# Mutating an antibody against ribosomal protein uL29

The target was bacterial uL29, a small protein of the large ribosomal subunit.

Target sequence: MARSTVADLAPEELLARLRDTKEELFKLRFQHATGQLSNYRRMGQLKREVARLLTRVRELEIAAAEAEEAR

Starting antibody Fv: VH: EVKLVESGGGLVQPGGSLKLSCAASGITFSEDFMSWVRQTPEKRLEWVAYIDDDGDEIYYPDTVKGRFTISRDNAKNSLYLQMSSLRSEDTAMYYCAREKMGDDYDEPFNVWGAGTTVTVSS VL: DIQMTQSPSSLSASLGGKVTITCKASQDVSNDLAWYQHKPGKGPRLLIQYVSRLRPDIPSRFTGSGSGRDYSFSISNLEPEDIAIYYCLQMQNGFTFGGGTQLEIK

Numbering runs sequentially along each chain, rather than by an antibody scheme. The site centred on the target's Leu37–Tyr40 loop and the following helix, which presented positively charged Arg41, Lys47 and Arg48. All structures and binding effects were computed rather than measured. Each candidate was built from, and compared with, the best design so far, called the template.

## Candidate 1

Heavy-chain E99S with light-chain N93H was predicted to be harmful. Heavy-chain Glu99 had packed against target Arg41 and formed a salt bridge with it, while light-chain Asn93 only grazed the target loop. Serine cannot supply that charge pairing, a possible cost, but the candidate could not be placed reliably.

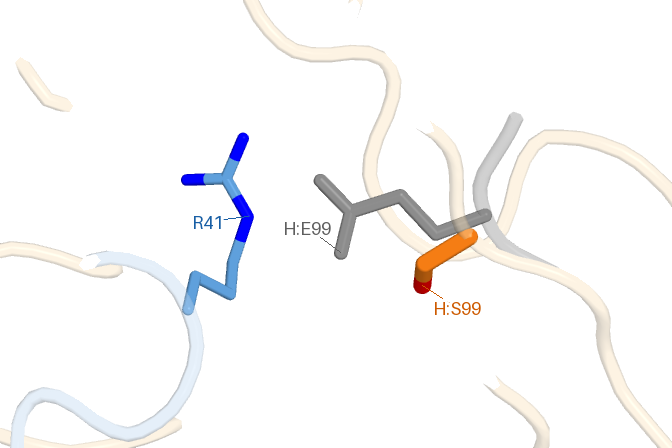
Heavy-chain E99S near target Arg41, overlaid on the template's pose, with the old side chain gray, the new orange and target residues blue. Throughout, dashed lines are the polar contacts of just the one model drawn; the text follows the consensus of the predictions, so the two can differ.

## Candidate 2

Heavy-chain Y50Q, D103W, D104Y and P108E were together predicted to be harmful. Heavy-chain Tyr50 had rested against target Tyr40 and Arg41, whereas the other positions made only glancing contact. Losing its aromatic ring may have mattered, though no dependable pose emerged to show this.

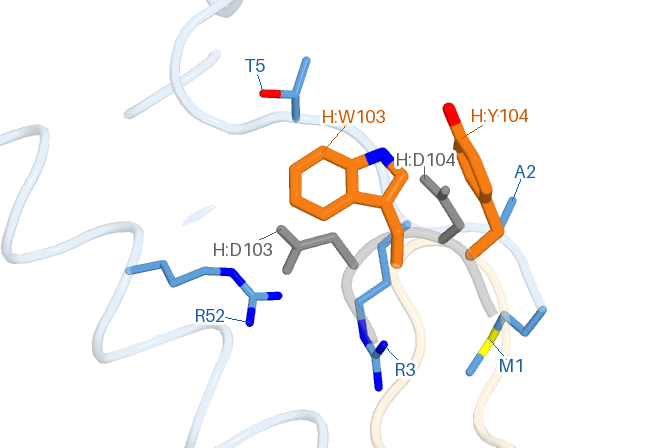
Heavy-chain D103W and D104Y, overlaid on the template's pose, near target Met1, Ala2, Arg3, Thr5 and Arg52.

## Candidate 3

Combining heavy-chain D52E, Y59E, D103G and P108S was predicted to be harmless, with no real gain. Heavy-chain Glu52 kept the salt bridge to target Lys47. Heavy-chain Glu59 still packed against target Tyr40 but lost the tyrosine's contacts with target His32 and Met43. A new hydrogen bond from heavy-chain Ser108 to target Arg41 may have compensated. The template stayed.

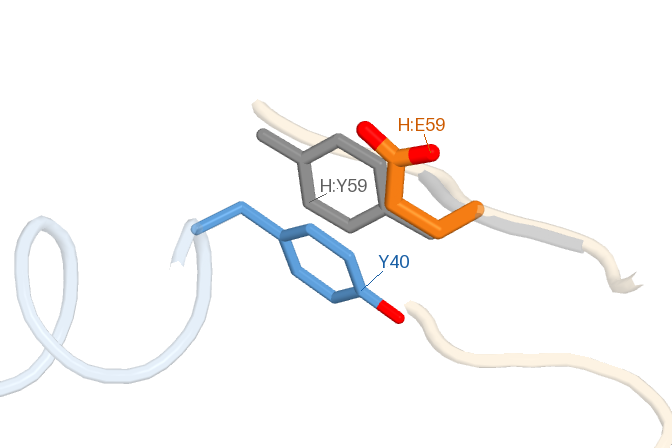
Heavy-chain Y59E beside target Tyr40, with the old binder overlaid on the new pose.

## Candidate 4

Heavy-chain D103N and light-chain Y50T made no appreciable predicted difference. Either heavy-chain residue only brushed target Arg3 and Arg52, and neither light-chain residue made lasting contact. Heavy-chain Asp56 lost its salt bridge to target Arg29, suggesting that this pairing was dispensable.

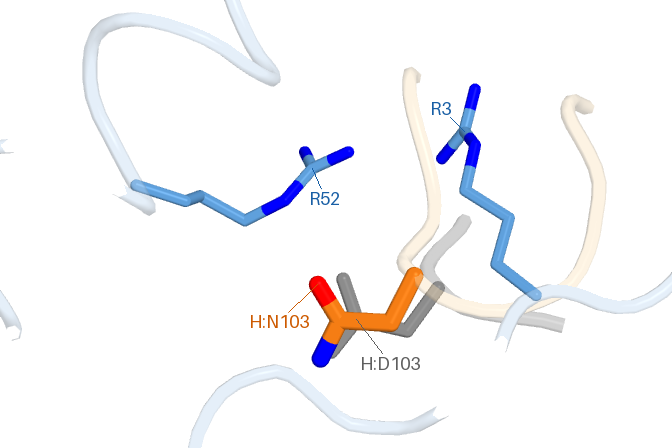
Heavy-chain D103N near target Arg3 and Arg52.

## Candidate 5

The set of heavy-chain D52E, D54S and D106H with light-chain Q92P was predicted to be harmful, and its placement was uncertain. Heavy-chain Asp54 had paired with target Lys47, and heavy-chain Asp106 with target Arg3 and Arg41. Light-chain Gln92 had hydrogen-bonded to target Asn39. Removing acids from this basic surface, or introducing a proline with no hydrogen-bond donor, could explain the decline.

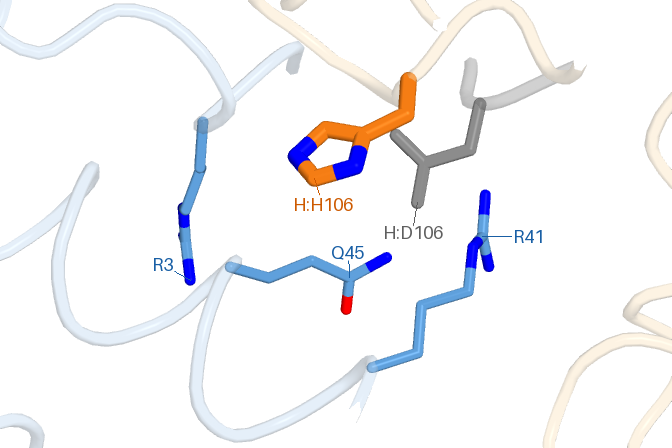
Heavy-chain D106H with target Arg3, Arg41 and Gln45.

## Candidate 6

Heavy-chain D54W and Y59Q, joined by light-chain Q92A and N93S, were predicted to be harmful. They removed an acid facing target Lys47, a ring lying against target His32, Tyr40 and Met43, and an amide bonded to target Asn39. Without a trustworthy pose, these losses could not be weighed separately.

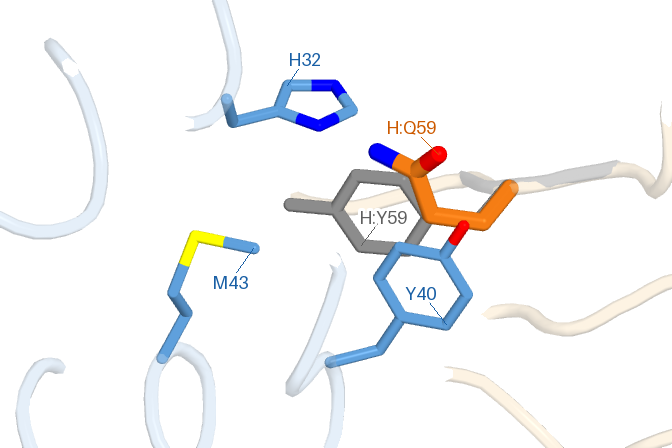
Heavy-chain Y59Q, overlaid on the template's pose, with target His32, Tyr40 and Met43.

## Candidate 7

Heavy-chain F33L, D52Y and Y105L with light-chain G94H were predicted to be harmless, but no improvement. Heavy-chain Leu33 lost the phenylalanine's packing against target Gly44 and Arg48. Heavy-chain Tyr52 traded the salt bridge with target Lys47 for hydrogen bonds to the backbone of target Tyr40 and Gly44. Light-chain His94 kept the backbone bond to target Ser38 and added contact with target Tyr40. Gains and losses apparently balanced, and the template stayed.

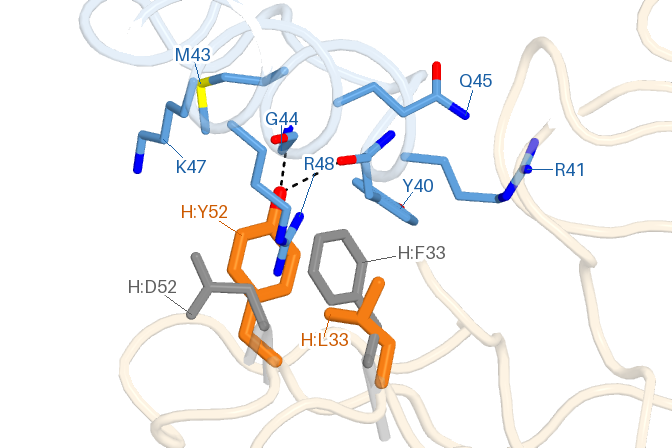
Heavy-chain D52Y and F33L facing target Tyr40, Arg41, Gly44, Lys47, Arg48 and neighbours.

## Candidate 8

For heavy-chain D52S and E99Y, the prediction was essentially unchanged. The antibody adopted a different pose, however. Heavy-chain Ser52 had no stable contact, and heavy-chain Tyr99 packed against target Phe26 and hydrogen-bonded to target Arg29. This said little about whether the original pose could spare the acid facing target Arg41.

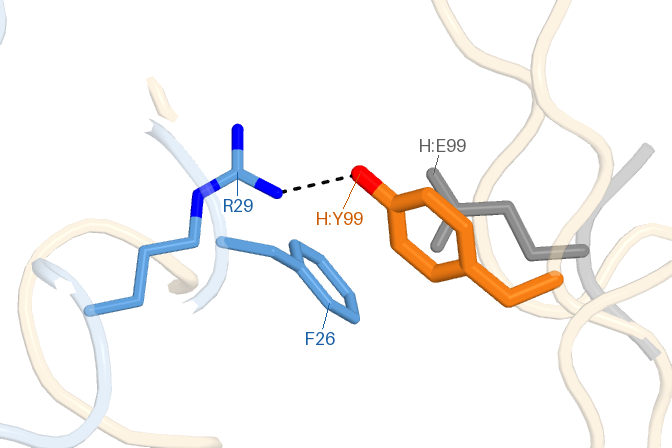
Heavy-chain E99Y with target Phe26 and Arg29, the old binder overlaid on the new pose.

## Candidate 9

Heavy-chain Y50I, D56L and G102D plus light-chain Y50F were predicted to be harmful, leaving no reliable pose. Heavy-chain Tyr50 again lost the ring that had met target Tyr40 and Arg41. Leucine also could not reproduce the salt bridges from heavy-chain Asp56 to target Arg29 and Lys47. Either change might have contributed.

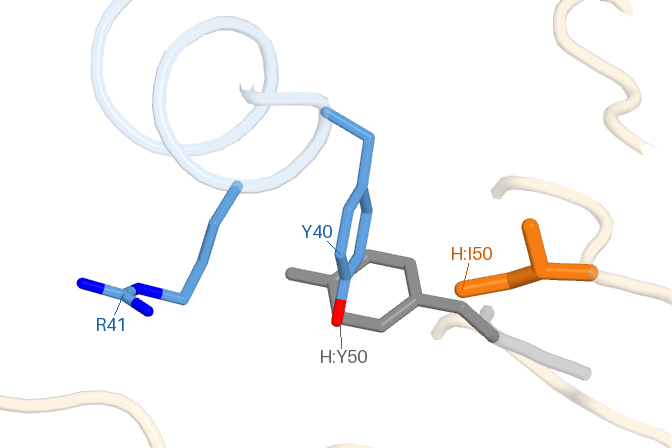
Heavy-chain Y50I beside target Tyr40 and Arg41.

## Candidate 10

Together, heavy-chain E31D, D52N and D56S and light-chain R55Q were predicted to be harmful. Heavy-chain Asp52 and Asp56 had both paired with target Lys47. The former had been replaced before without penalty, so neutralising both may have been the problem, although the new arrangement was too uncertain to tell.

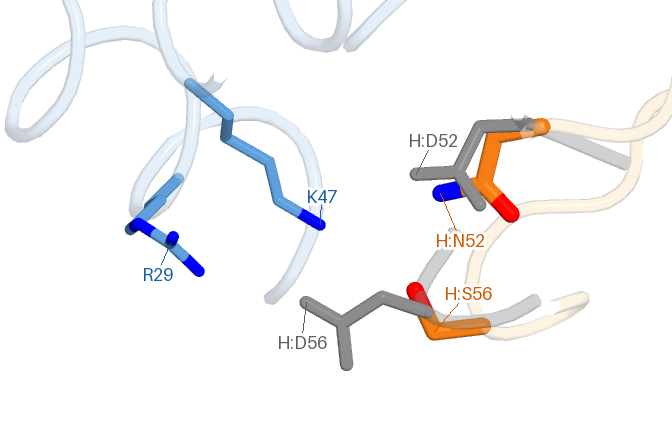
Heavy-chain D56S and D52N with target Arg29 and Lys47.

## Candidate 11

Heavy-chain E99D with light-chain N93S was predicted to be very helpful, and this candidate became the template. The shorter heavy-chain Asp99 retained its packing and salt bridge with target Arg41, against which heavy-chain Met101 now also packed. Light-chain Ser93 hydrogen-bonded to the backbone of target Ser38, which asparagine had only skimmed.

The smaller side chains may have allowed a closer fit, even though light-chain Asp32 lost its salt bridge to target Arg41. Neither mutation could be credited alone, and N93S had also appeared in the unfavourable candidate 6.

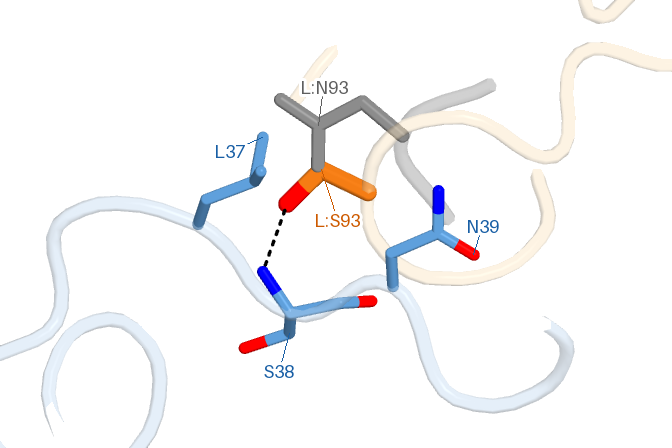
Light-chain N93S beside target Leu37, Ser38 and Asn39.

## Candidate 12

Heavy-chain D99S and D104L with light-chain Q92I and G94L were predicted to be severely harmful. Serine removed the charge facing target Arg41, and isoleucine the side-chain hydrogen bond to target Asn39. Light-chain Gly94 had bonded to target Ser38 through its backbone, but histidine had been tolerated there, so added bulk alone seemed a poor explanation. No credible pose was available to settle this.

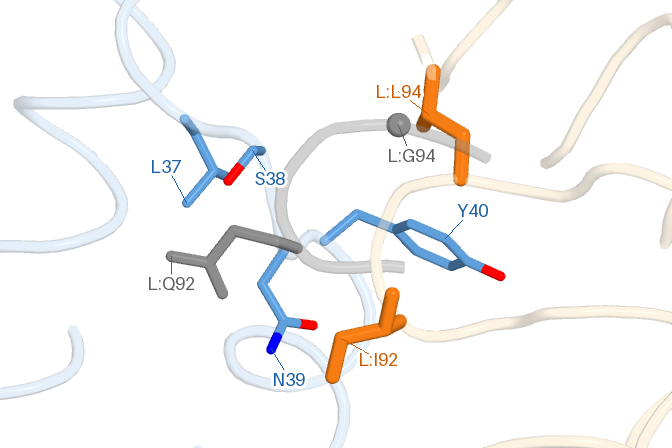
Light-chain G94L and Q92I along target Leu37, Ser38, Asn39 and Tyr40.

## Candidate 13

Heavy-chain E57I, K100Y and D103Y were predicted to be helpful and were carried forward. Heavy-chain Ile57 exchanged a salt bridge with target Arg29 for packing against target Met43. Heavy-chain Tyr103 lay against target Arg48 and Ala51 and made a backbone hydrogen bond to target Arg52, where aspartate had held no lasting contact. Heavy-chain Tyr100, like the lysine, only grazed target Arg41.

Heavy-chain Asp56 and Tyr59 also gained hydrogen bonds to target His32. Covering more nonpolar surface, which includes arginine's hydrocarbon stem, plausibly contributed.

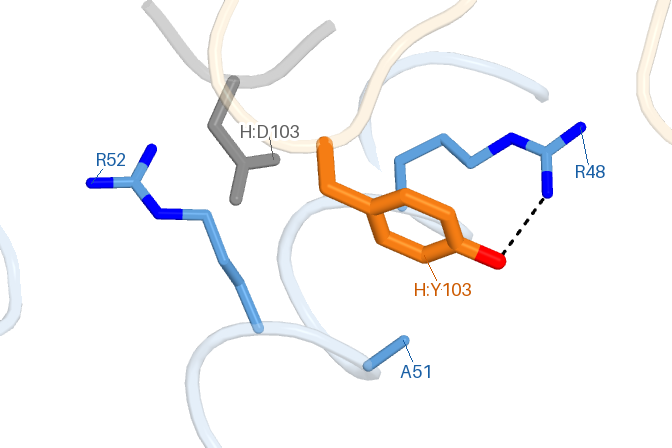
Heavy-chain D103Y with target Arg48, Ala51 and Arg52, the old binder overlaid on the new pose.

## Candidate 14

Heavy-chain N110D and light-chain R55K were predicted to be harmless but no better, so the template stayed. Neither position engaged the target steadily before or after, consistent with the lack of effect.

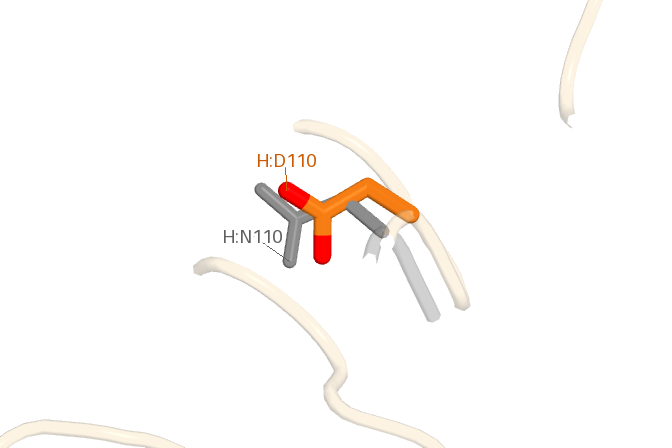
Heavy-chain N110D, with no target residue close enough to draw.

## Candidate 15

Heavy-chain G55S and Y103L with light-chain R53T and R55K were predicted to be helpful, giving a new template. Heavy-chain Leu103 gave up the tyrosine's packing against target Arg48 and Ala51, instead resting on target Arg52 and making a backbone hydrogen bond to target Arg3.

Light-chain Thr53, unlike the arginine, packed against target Met1, as light-chain Gln49 now did. Heavy-chain Asp106 gained a backbone bond to that same methionine. Position 55 made no steady contact in either chain, so the gain probably came from engaging the target's N-terminus.

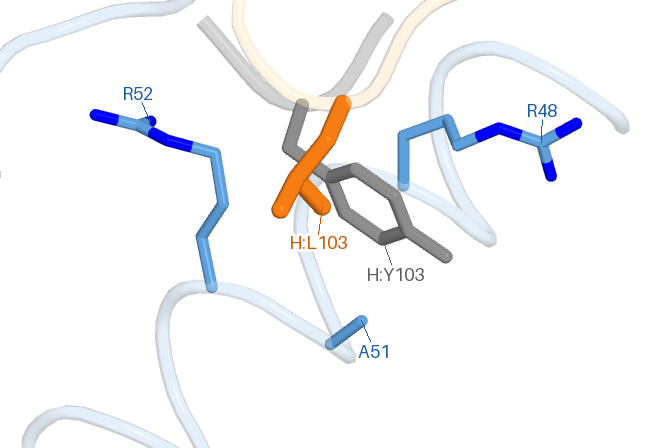
Heavy-chain Y103L with target Arg48, Ala51 and Arg52.

## What this target wants

Candidate 15 was the best design overall. It was predicted to be far better than the start, with a moderately confident interface. It carried heavy-chain G55S, E57I, E99D, K100Y and D103L, and light-chain R53T, R55K and N93S.

Final sequences: VH: EVKLVESGGGLVQPGGSLKLSCAASGITFSEDFMSWVRQTPEKRLEWVAYIDDDSDIIYYPDTVKGRFTISRDNAKNSLYLQMSSLRSEDTAMYYCARDYMGLDYDEPFNVWGAGTTVTVSS VL: DIQMTQSPSSLSASLGGKVTITCKASQDVSNDLAWYQHKPGKGPRLLIQYVSTLKPDIPSRFTGSGSGRDYSFSISNLEPEDIAIYYCLQMQSGFTFGGGTQLEIK

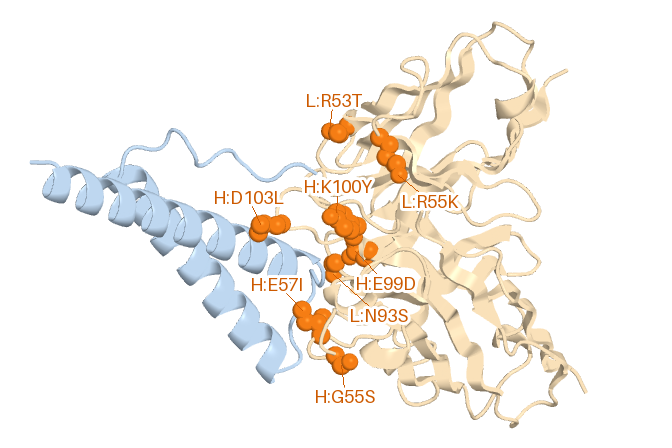
The final complex, with the target pale blue, the binder pale orange and side chains differing from the start as orange spheres.

The predictions favoured aspartates at heavy-chain 99 and 106 around target Arg41, with heavy-chain Met101 lying along the helix. Aromatic heavy-chain Trp47, Tyr50 and Tyr59 and light-chain Phe95 surrounded target Tyr40. The target's loop suited hydrogen-bonding partners, namely light-chain Gln92 and the backbone of light-chain Gly94, with a small serine between them.

At the edges, the predictions favoured hydrophobic side chains at heavy-chain 57 and 103, facing target Met43 and Arg52, and threonine at light-chain 53 beside target Met1. Salt bridges to target Arg29 appeared expendable.

Changes to avoid were serine at heavy-chain 99, replacement of heavy-chain Tyr50, Asp54, Asp56 or Asp106, and loss of light-chain Gln92. Every candidate carrying one of these was predicted to be harmful, though always in combination with other mutations.